# Fitting a nanobody to cytochrome c

How can a binder hold a surface where small greasy patches lie among charged side chains? This site on cytochrome c from Pseudomonadota poses that problem: leucine, valine and proline offer nonpolar contact, while nearby acids and bases need water or a polar partner.

Target sequence: MALGALAAQALSSQAHADPAAGRKLVEEVCQQCHGLDGLALEADAPNLAGQNRSYLARQLWAFRAGERQDPKMSPSAVGLSDQDIIDVAEWYSSIDIAVKSPQ

Starting nanobody: QVQLVESGGGLVQAGGSLRLSCAASGRTYRIRVMGWFRQAPGKEREIVGAINSGGRSTYYADSVRGRVTISRDYAQNTVYLQMNSLKPEDTAVYYCAAGAGFSGLIGIDGGGEVYWGQGTQVTVSS

Folding the sequences together gives this model.
Amino acid sequence: MALGALAAQALSSQAHADPAAGRKLVEEVCQQCHGLDGLALEADAPNLAGQNRSYLARQLWAFRAGERQDPKMSPSAVGLSDQDIIDVAEWYSSIDIAVKSPQ
Amino acid sequence: QVQLVESGGGLVQAGGSLRLSCAASGRTYRIRVMGWFRQAPGKEREIVGAINSGGRSTYYADSVRGRVTISRDYAQNTVYLQMNSLKPEDTAVYYCAAGAGFSGLIGIDGGGEVYWGQGTQVTVSS
């Protein structure tokens, strides 16, 4: 049965295959507003460090599709392929953060 | 390097239409998006719209939505801006741009440079 081969290939291609590509794309497209480290540099941009991968990917898909619109994010997303979105979401979601609870 | 050459600007009466063209040449393999920006006298440059290299995704600014269409001709590596129902407030210099991506912030340096054409004047008389 071909099920095992498709599953293995799908896992390999989706298994966070290219964090270096994600970083490069972040440097080119995202960092001026969100920071390379996901600590936002613009007042109206959210921090992205450590946010959930699926949430980040869904928002980028929504911007690209025109379902969510923003004059800064929508044009940033329009040029991203599905793989680009996966790679960028992996980069930001994989940033380790430390939480200090309020006392 | 990427070179962008705009054409198609000119004088048109309000309610009219105009089609701008932007031909790209050079090392275009890293271009993910092409688009149009405009700058009216005394105003900041603003995005008009963008199209990805595959042609499947487009963006239009609210100020022009419903009145403009961006399209591509891959054989000639050319992007077009069709503008209809033109208003005097559409008067501006229109610039073609290409790069890895756009934001509302233009001129940001990095590995993914944005390339600009020389600009073409569009004047809409009332």

Numbering is sequential along each chain, with no antibody scheme. All structures and binding outcomes here are computed, not measured.

At the start, the binder's Arg30 and Arg32 form salt bridges with target Glu28 and Asp84, and its Ile47 and Tyr59 rest on target Pro75. Each design is made from, and compared with, the best so far, called the baseline.

## S57F

Binder Ser57, in CDR2, only grazes target Arg64 and Val78. What does an aromatic ring do here?

Prediction: The change is expected to enhance affinity and enters the baseline. Phe57 packs against target Arg64 and Ala65, probably covering surface that serine cannot reach. Binder Asn52 trades its hydrogen bond to target Val78 for packing.

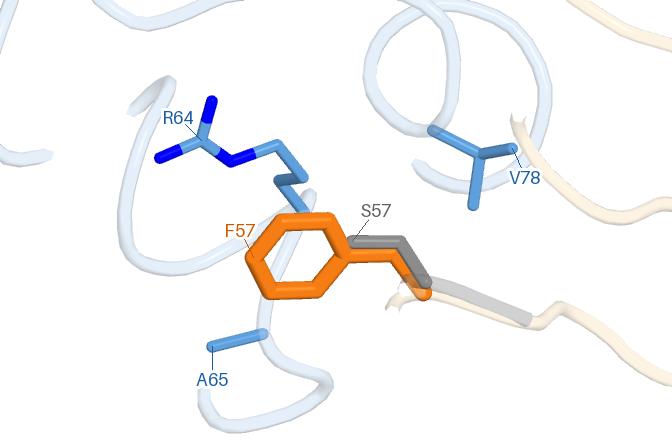
S57F beside target Arg64, Ala65 and Val78, with the old side chain gray, the new one orange and target residues blue. Here and below, any dashes link polar atoms that lie close in one sampled model; some don't hold up in repeat predictions, and the text doesn't count them.

## F57L

Binder Phe57 lies against target Arg64 and Ala65. How does leucine compare?

Prediction: Predicted affinity falls sharply, and the model finds no reliable binding arrangement. Greasiness alone seems insufficient; a flat ring may suit the arginine better than a branched chain.

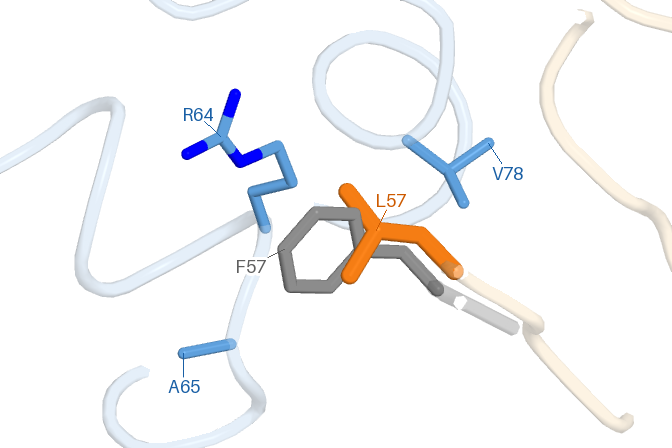
F57L with target Arg64, Ala65 and Val78.

## A100R+G111S

In CDR3, binder Ala100 brushes target Glu28 and Val29, and Gly111 brushes Glu27, Glu28 and Gln32. What follows from adding a charge and a hydroxyl?

Prediction: The calculation favors the pair, and both are kept. Arg100 packs on target Leu25 and forms a salt bridge with Asp84, while Ser111 just reaches Gln32. Arginine's long stem and charged tip plausibly suit this mixed patch, though neither change is tested alone.

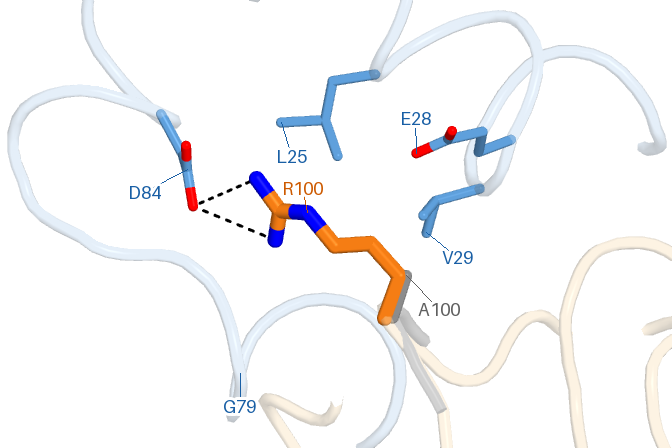
A100R with target Leu25, Glu28, Val29 and Asp84.

## F57W+R100I

Binder Phe57 contacts target Arg64 and Ala65, and Arg100 contacts Leu25 and Asp84. What happens with a larger ring and an uncharged branch?

Prediction: Predicted binding is much weaker, with no dependable pose. Isoleucine cannot form the salt bridge and tryptophan may be too bulky, but their effects cannot be separated.

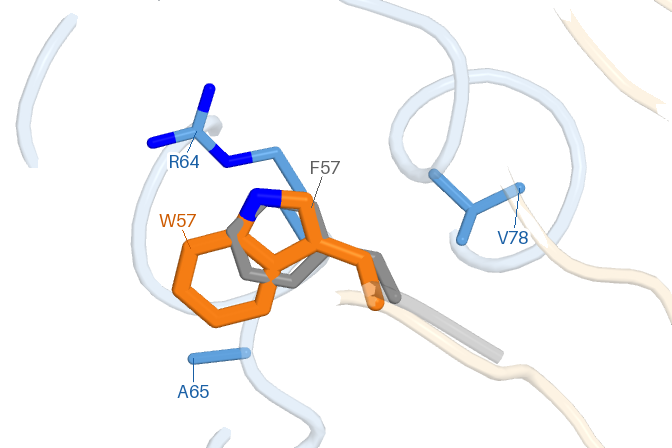
F57W with target Arg64, Ala65 and Val78.

## I51L+S103Q

Binder Ile51 (CDR2) skims target Val78, and Ser103 (CDR3) skims Val29, Gln32 and Ser76. How do an isomer and a longer polar chain fare?

Prediction: The pair is strongly disfavored by the calculation. Both new residues make only slight contact, and binder Phe102 loses its backbone-to-backbone hydrogen bond with target Ser76. Either change might nudge the loop out of place.

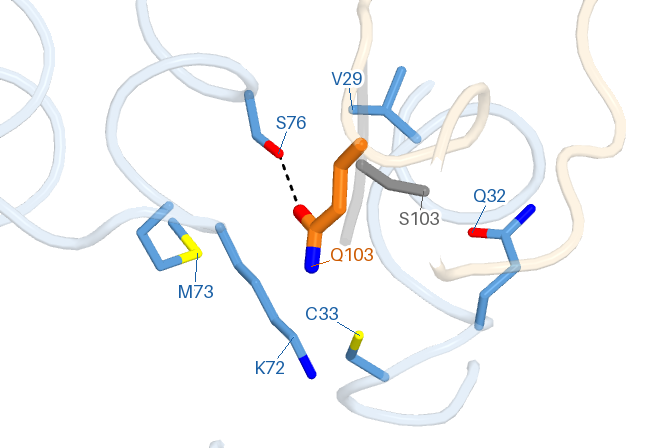
S103Q with target Val29, Gln32, Lys72 and Ser76.

## R100Q+G101D

Binder Arg100 spans target Leu25 and Asp84, and Gly101 lightly touches Val29. What if CDR3 becomes more negative?

Prediction: This is expected to reduce affinity greatly, and the binder's placement becomes uncertain. Likely causes are the missing salt bridge, an acid introduced beside nonpolar Val29, or both.

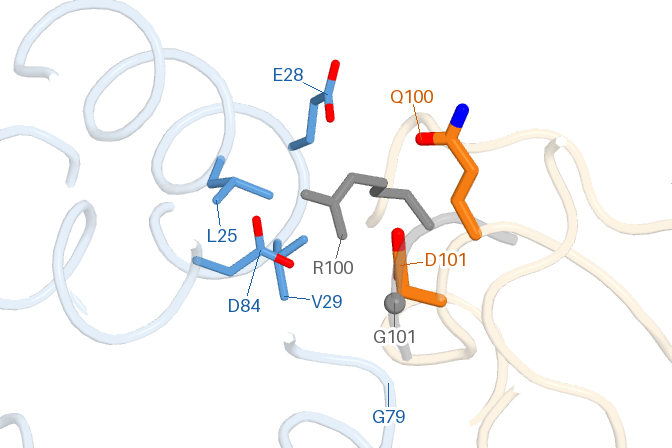
R100Q+G101D with target Leu25, Glu28, Val29 and Asp84.

## F102L+I108G

In CDR3, binder Phe102 packs on target Pro75 and hydrogen-bonds through its backbone to Ser76; Ile108 has no lasting target contact. What does trimming both do?

Prediction: Predicted affinity rises, and this becomes the baseline. Leu102 retains Pro75 and backbone bonding to Ser76, though not the backbone-to-backbone bond; Gly108 makes no steady contact. Binder Val33, Ile47 and Ala50 gain packing on target Val78, Pro71 and Pro75 respectively, while Asn52 loosens from Val78. Less bulk may let the binder settle differently.

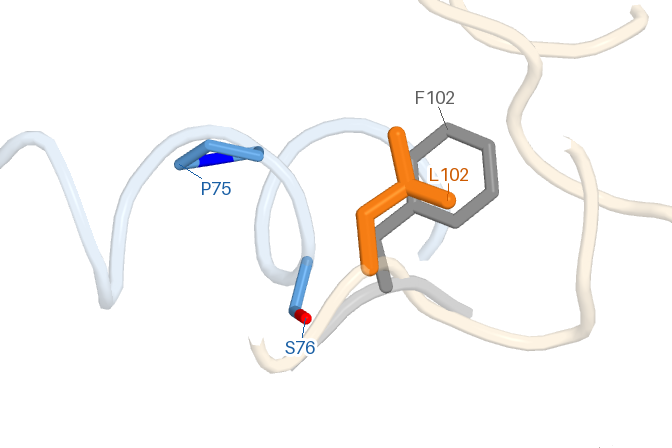
F102L with target Pro75 and Ser76.

## S103T

The backbone of binder Ser103 hydrogen-bonds to target Ser76. What does an extra methyl group do?

Prediction: The change is predicted to be harmless but brings no gain, so serine stays. Thr103 only brushes target Val29, Gln32, Lys72 and Ser76, suggesting that this hydrogen bond is dispensable.

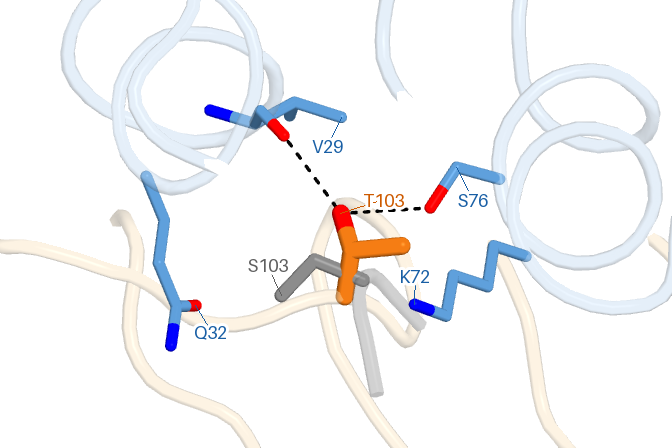
S103T with target Val29, Gln32, Lys72 and Ser76.

## T58I

Binder Thr58, in CDR2, makes glancing contact with target Val78. How does a nonpolar replacement fare?

Prediction: Predicted affinity is essentially unchanged, and the baseline stands. Ile58 also just grazes Val78, so it probably buries little extra surface.

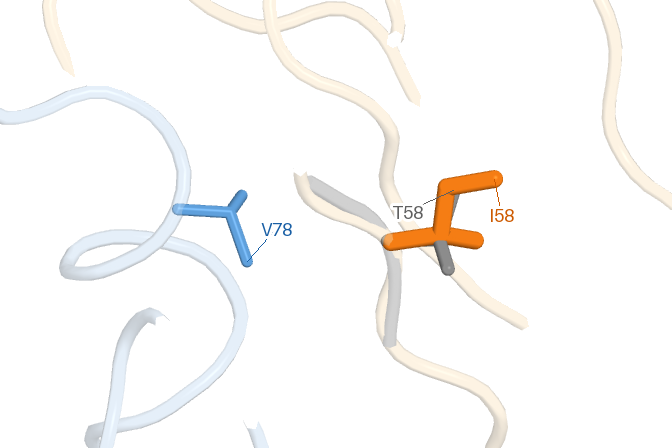
T58I with target Val78.

## Y59E

Binder Tyr59, in CDR2, covers target Asp70, Pro71, Ser74 and Pro75. What happens with an acid here?

Prediction: The change is predicted to be very harmful, leaving no trustworthy pose. Aromatic rings stack well on prolines; glutamate probably forfeits that packing and may repel Asp70.

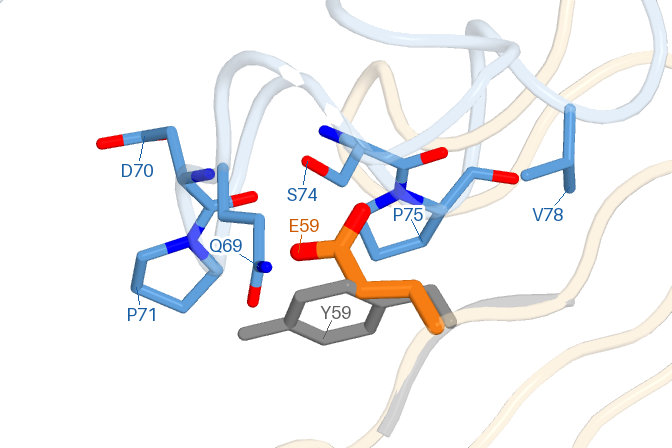
Y59E laid onto the baseline pose, with target Asp70, Pro71, Ser74 and Pro75.

## T58I+G104N+D109G

Binder Thr58 grazes target Val78, while Gly104 and Asp109 in CDR3 have no steady target partners. What comes of changing all three?

Prediction: Predicted binding is far weaker. Ile58 and Asn104 touch the target only lightly, but Gly109 bonds to the backbone of target Gln31 and Gln32. Binder Arg32, Asn52 and Ser103 also gain contacts with target Asp84, Val78 and Val29 respectively. However, binder Val33, Ile47 and Ala50 lose packing on Val78, Pro71 and Pro75, which may outweigh those gains.

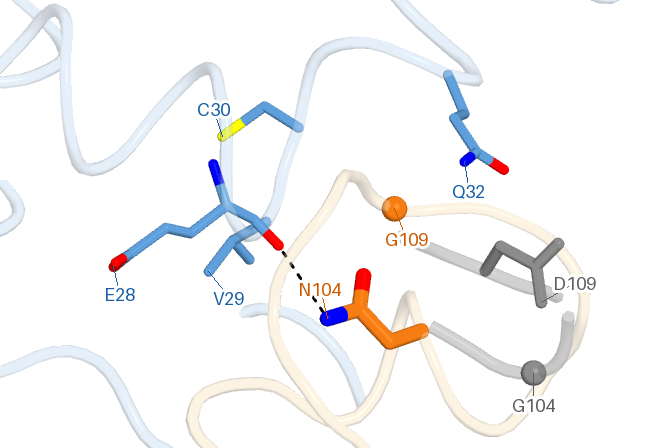
D109G and G104N with target Glu28, Val29 and Gln32, the old binder laid onto the new pose.

## T58I+G104N

Again binder Thr58 skims target Val78 and Gly104 has no regular contact. What if Asp109 stays?

Prediction: The calculation strongly disfavors this too, and cannot place the binder with confidence. Since T58I alone is neutral, suspicion falls on Asn104, by itself or in combination, perhaps through altered loop shape.

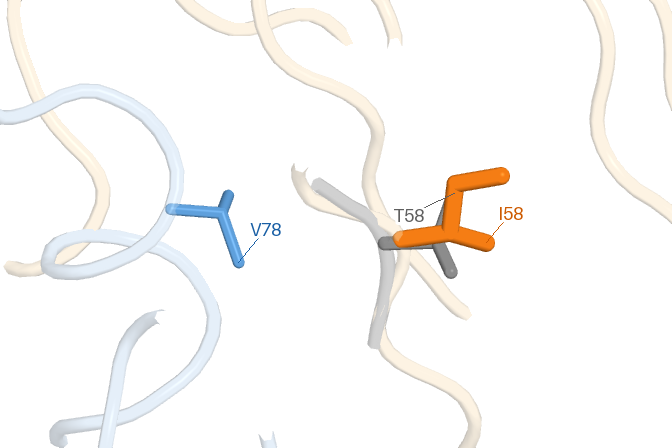
T58I laid onto the baseline pose, with target Val78.

## N52V+G112R

Binder Asn52 sits at the edge of target Val78 and Gly79, and Gly112 (CDR3) at the edge of Glu28. How do valine and arginine fare near these neighbours?

Prediction: Predicted affinity drops steeply, and no convincing complex emerges. The old contacts are too slight to explain why.

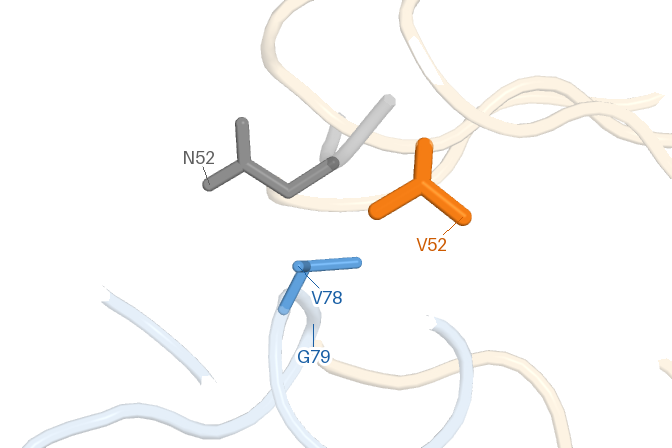
N52V with target Val78 and Gly79.

## R32S+R100N

Binder Arg32 (CDR1) packs on target Gly79; Arg100 packs on Leu25 and Val29 and pairs with Asp84. What do short, neutral replacements do?

Prediction: They are expected to reduce affinity severely, with the pose left unresolved. Removing both positive charges near Asp84, along with their packing, is a plausible cause.

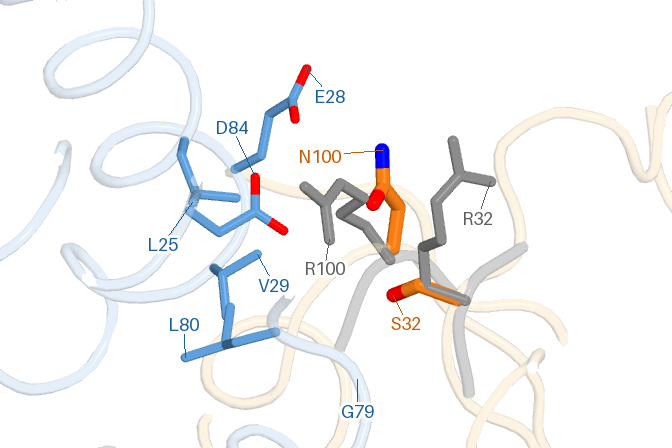
R100N and R32S laid onto the baseline pose, with target Leu25, Val29, Gly79 and Asp84.

## R100A+L102W

Binder Arg100 engages target Leu25, Val29 and Asp84, and Leu102 engages Pro75 and Ser76. What if bulk moves from position 100 to 102?

Prediction: The pair is predicted to be very harmful, and no pose is credible. The starting design docks with Ala100, so crowding by tryptophan may add to the lost salt bridge.

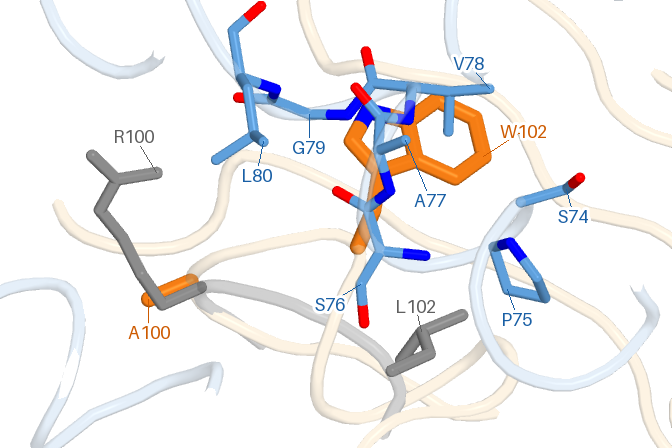
R100A+L102W laid onto the baseline pose, with target Pro75, Ser76, Val78 and Gly79.

## T58N+S111T+G112R

Binder Ser111 hydrogen-bonds to the backbone of target Glu27, while Thr58 and Gly112 brush Val78 and Glu28. How does this polar set compare?

Prediction: Predicted binding is weaker. Asn58 still skims target Val78, and Thr111 and Arg112 merely graze Gln32. The lost Glu27 bond may contribute, although binder Asn52 gains one to the Val78 backbone.

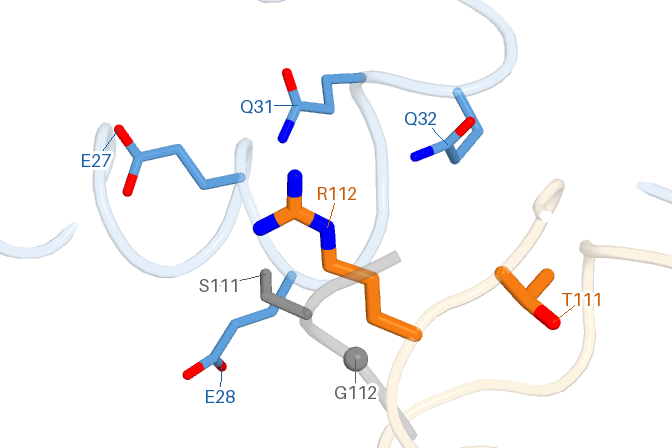
S111T and G112R with target Glu27, Glu28 and Gln32, the old binder laid onto the new pose.

## I51F

Binder Ile51 has only marginal contact with target Val78. What does a ring do here?

Prediction: Predicted affinity falls. Phe51 remains marginal, while binder Asn52 and Arg100 gain hydrogen bonds to the backbone of target Val78 and Gly79. These contacts do not explain the decline; packing within the nanobody may be involved.

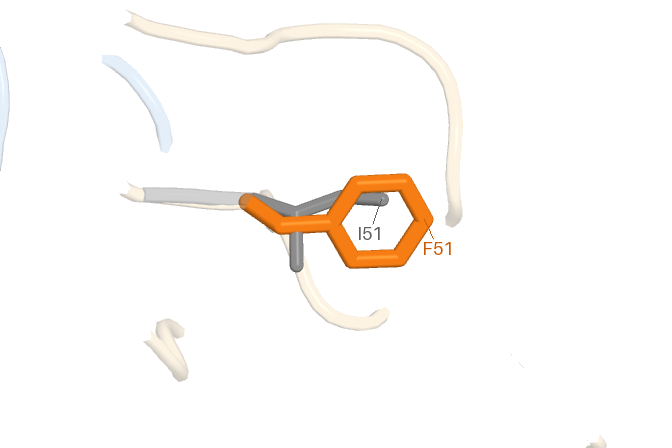
I51F, with no target residue close enough to be drawn.

## G104P+I106G+D109G

Binder Gly104, Ile106 and Asp109 all lack steady target contacts. What follows from stiffening one point in CDR3 and freeing two others?

Prediction: The set is expected to enhance affinity and is adopted. Pro104 grazes target Lys72, Gly106 grazes Gln32, and Gly109 has no steady partner. Nearby, the binder's Gly107 backbone gains a hydrogen bond to target Gln32, and Ser111 gains one to Glu28. The benefit probably comes from reshaping the loop, with no single change isolated.

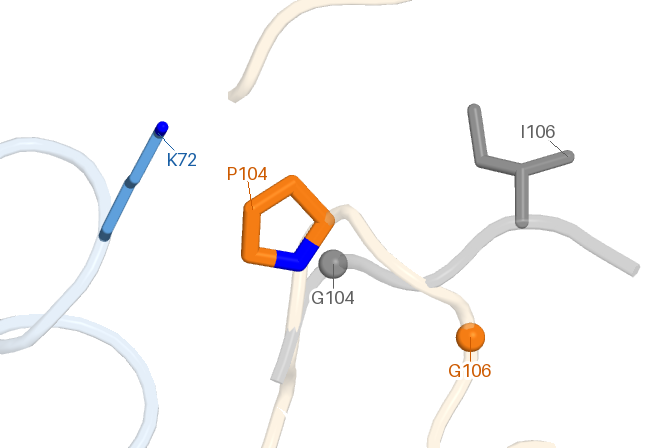
I106G and G104P with target Lys72, the old binder laid onto the new pose.

## The resulting nanobody

The best design overall carries S57F+A100R+F102L+G104P+I106G+I108G+D109G+G111S. Its predicted binding is far stronger than at the start, and its interface is modelled with confidence.

Final sequence: QVQLVESGGGLVQAGGSLRLSCAASGRTYRIRVMGWFRQAPGKEREIVGAINSGGRFTYYADSVRGRVTISRDYAQNTVYLQMNSLKPEDTAVYYCAAGRGLSPLGGGGGSGEVYWGQGTQVTVSS

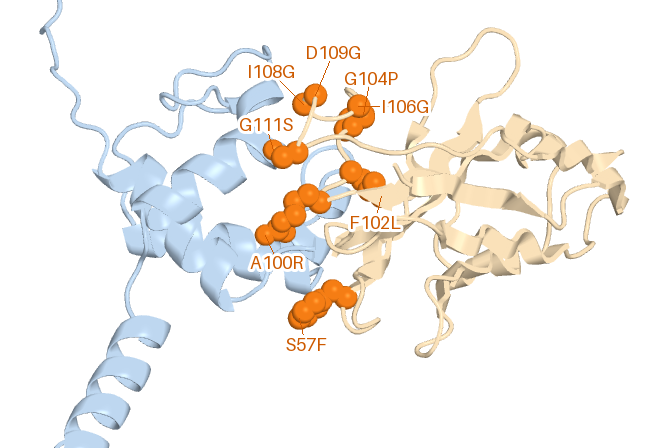
The whole final complex, target pale blue and binder pale orange, with side chains that differ from the start as orange spheres.

## What this target wants

The predictions favor nonpolar cover over target Pro71, Pro75 and Val78, supplied by binder Val33, Ile47, Ala50, Leu102 and an aromatic Tyr59. Phenylalanine suits binder position 57, against target Arg64 and Val78.

Around this core, they favor long, positive side chains facing acids: binder Arg100 lies across target Leu25 and Val29 to reach Asp84, and Arg30 pairs with Glu28 despite nearby Lys24. Binder Arg65 adds a hydrogen bond to target Gln69.

In CDR3, they favor a small hydroxyl residue at 103 and Pro104 together with a glycine-rich stretch. In that loop, Leu105 packs on target Gln32 and Glu42, while Gly107 and Ser111 hydrogen-bond to Gln32 and Glu28.

The calculations argue against leucine at binder position 57, glutamate at 59 and phenylalanine at 51. Replacing Arg100, or introducing Asn104, Arg112 or tryptophan at 57 or 102, is also disfavored, though each is seen only alongside other changes.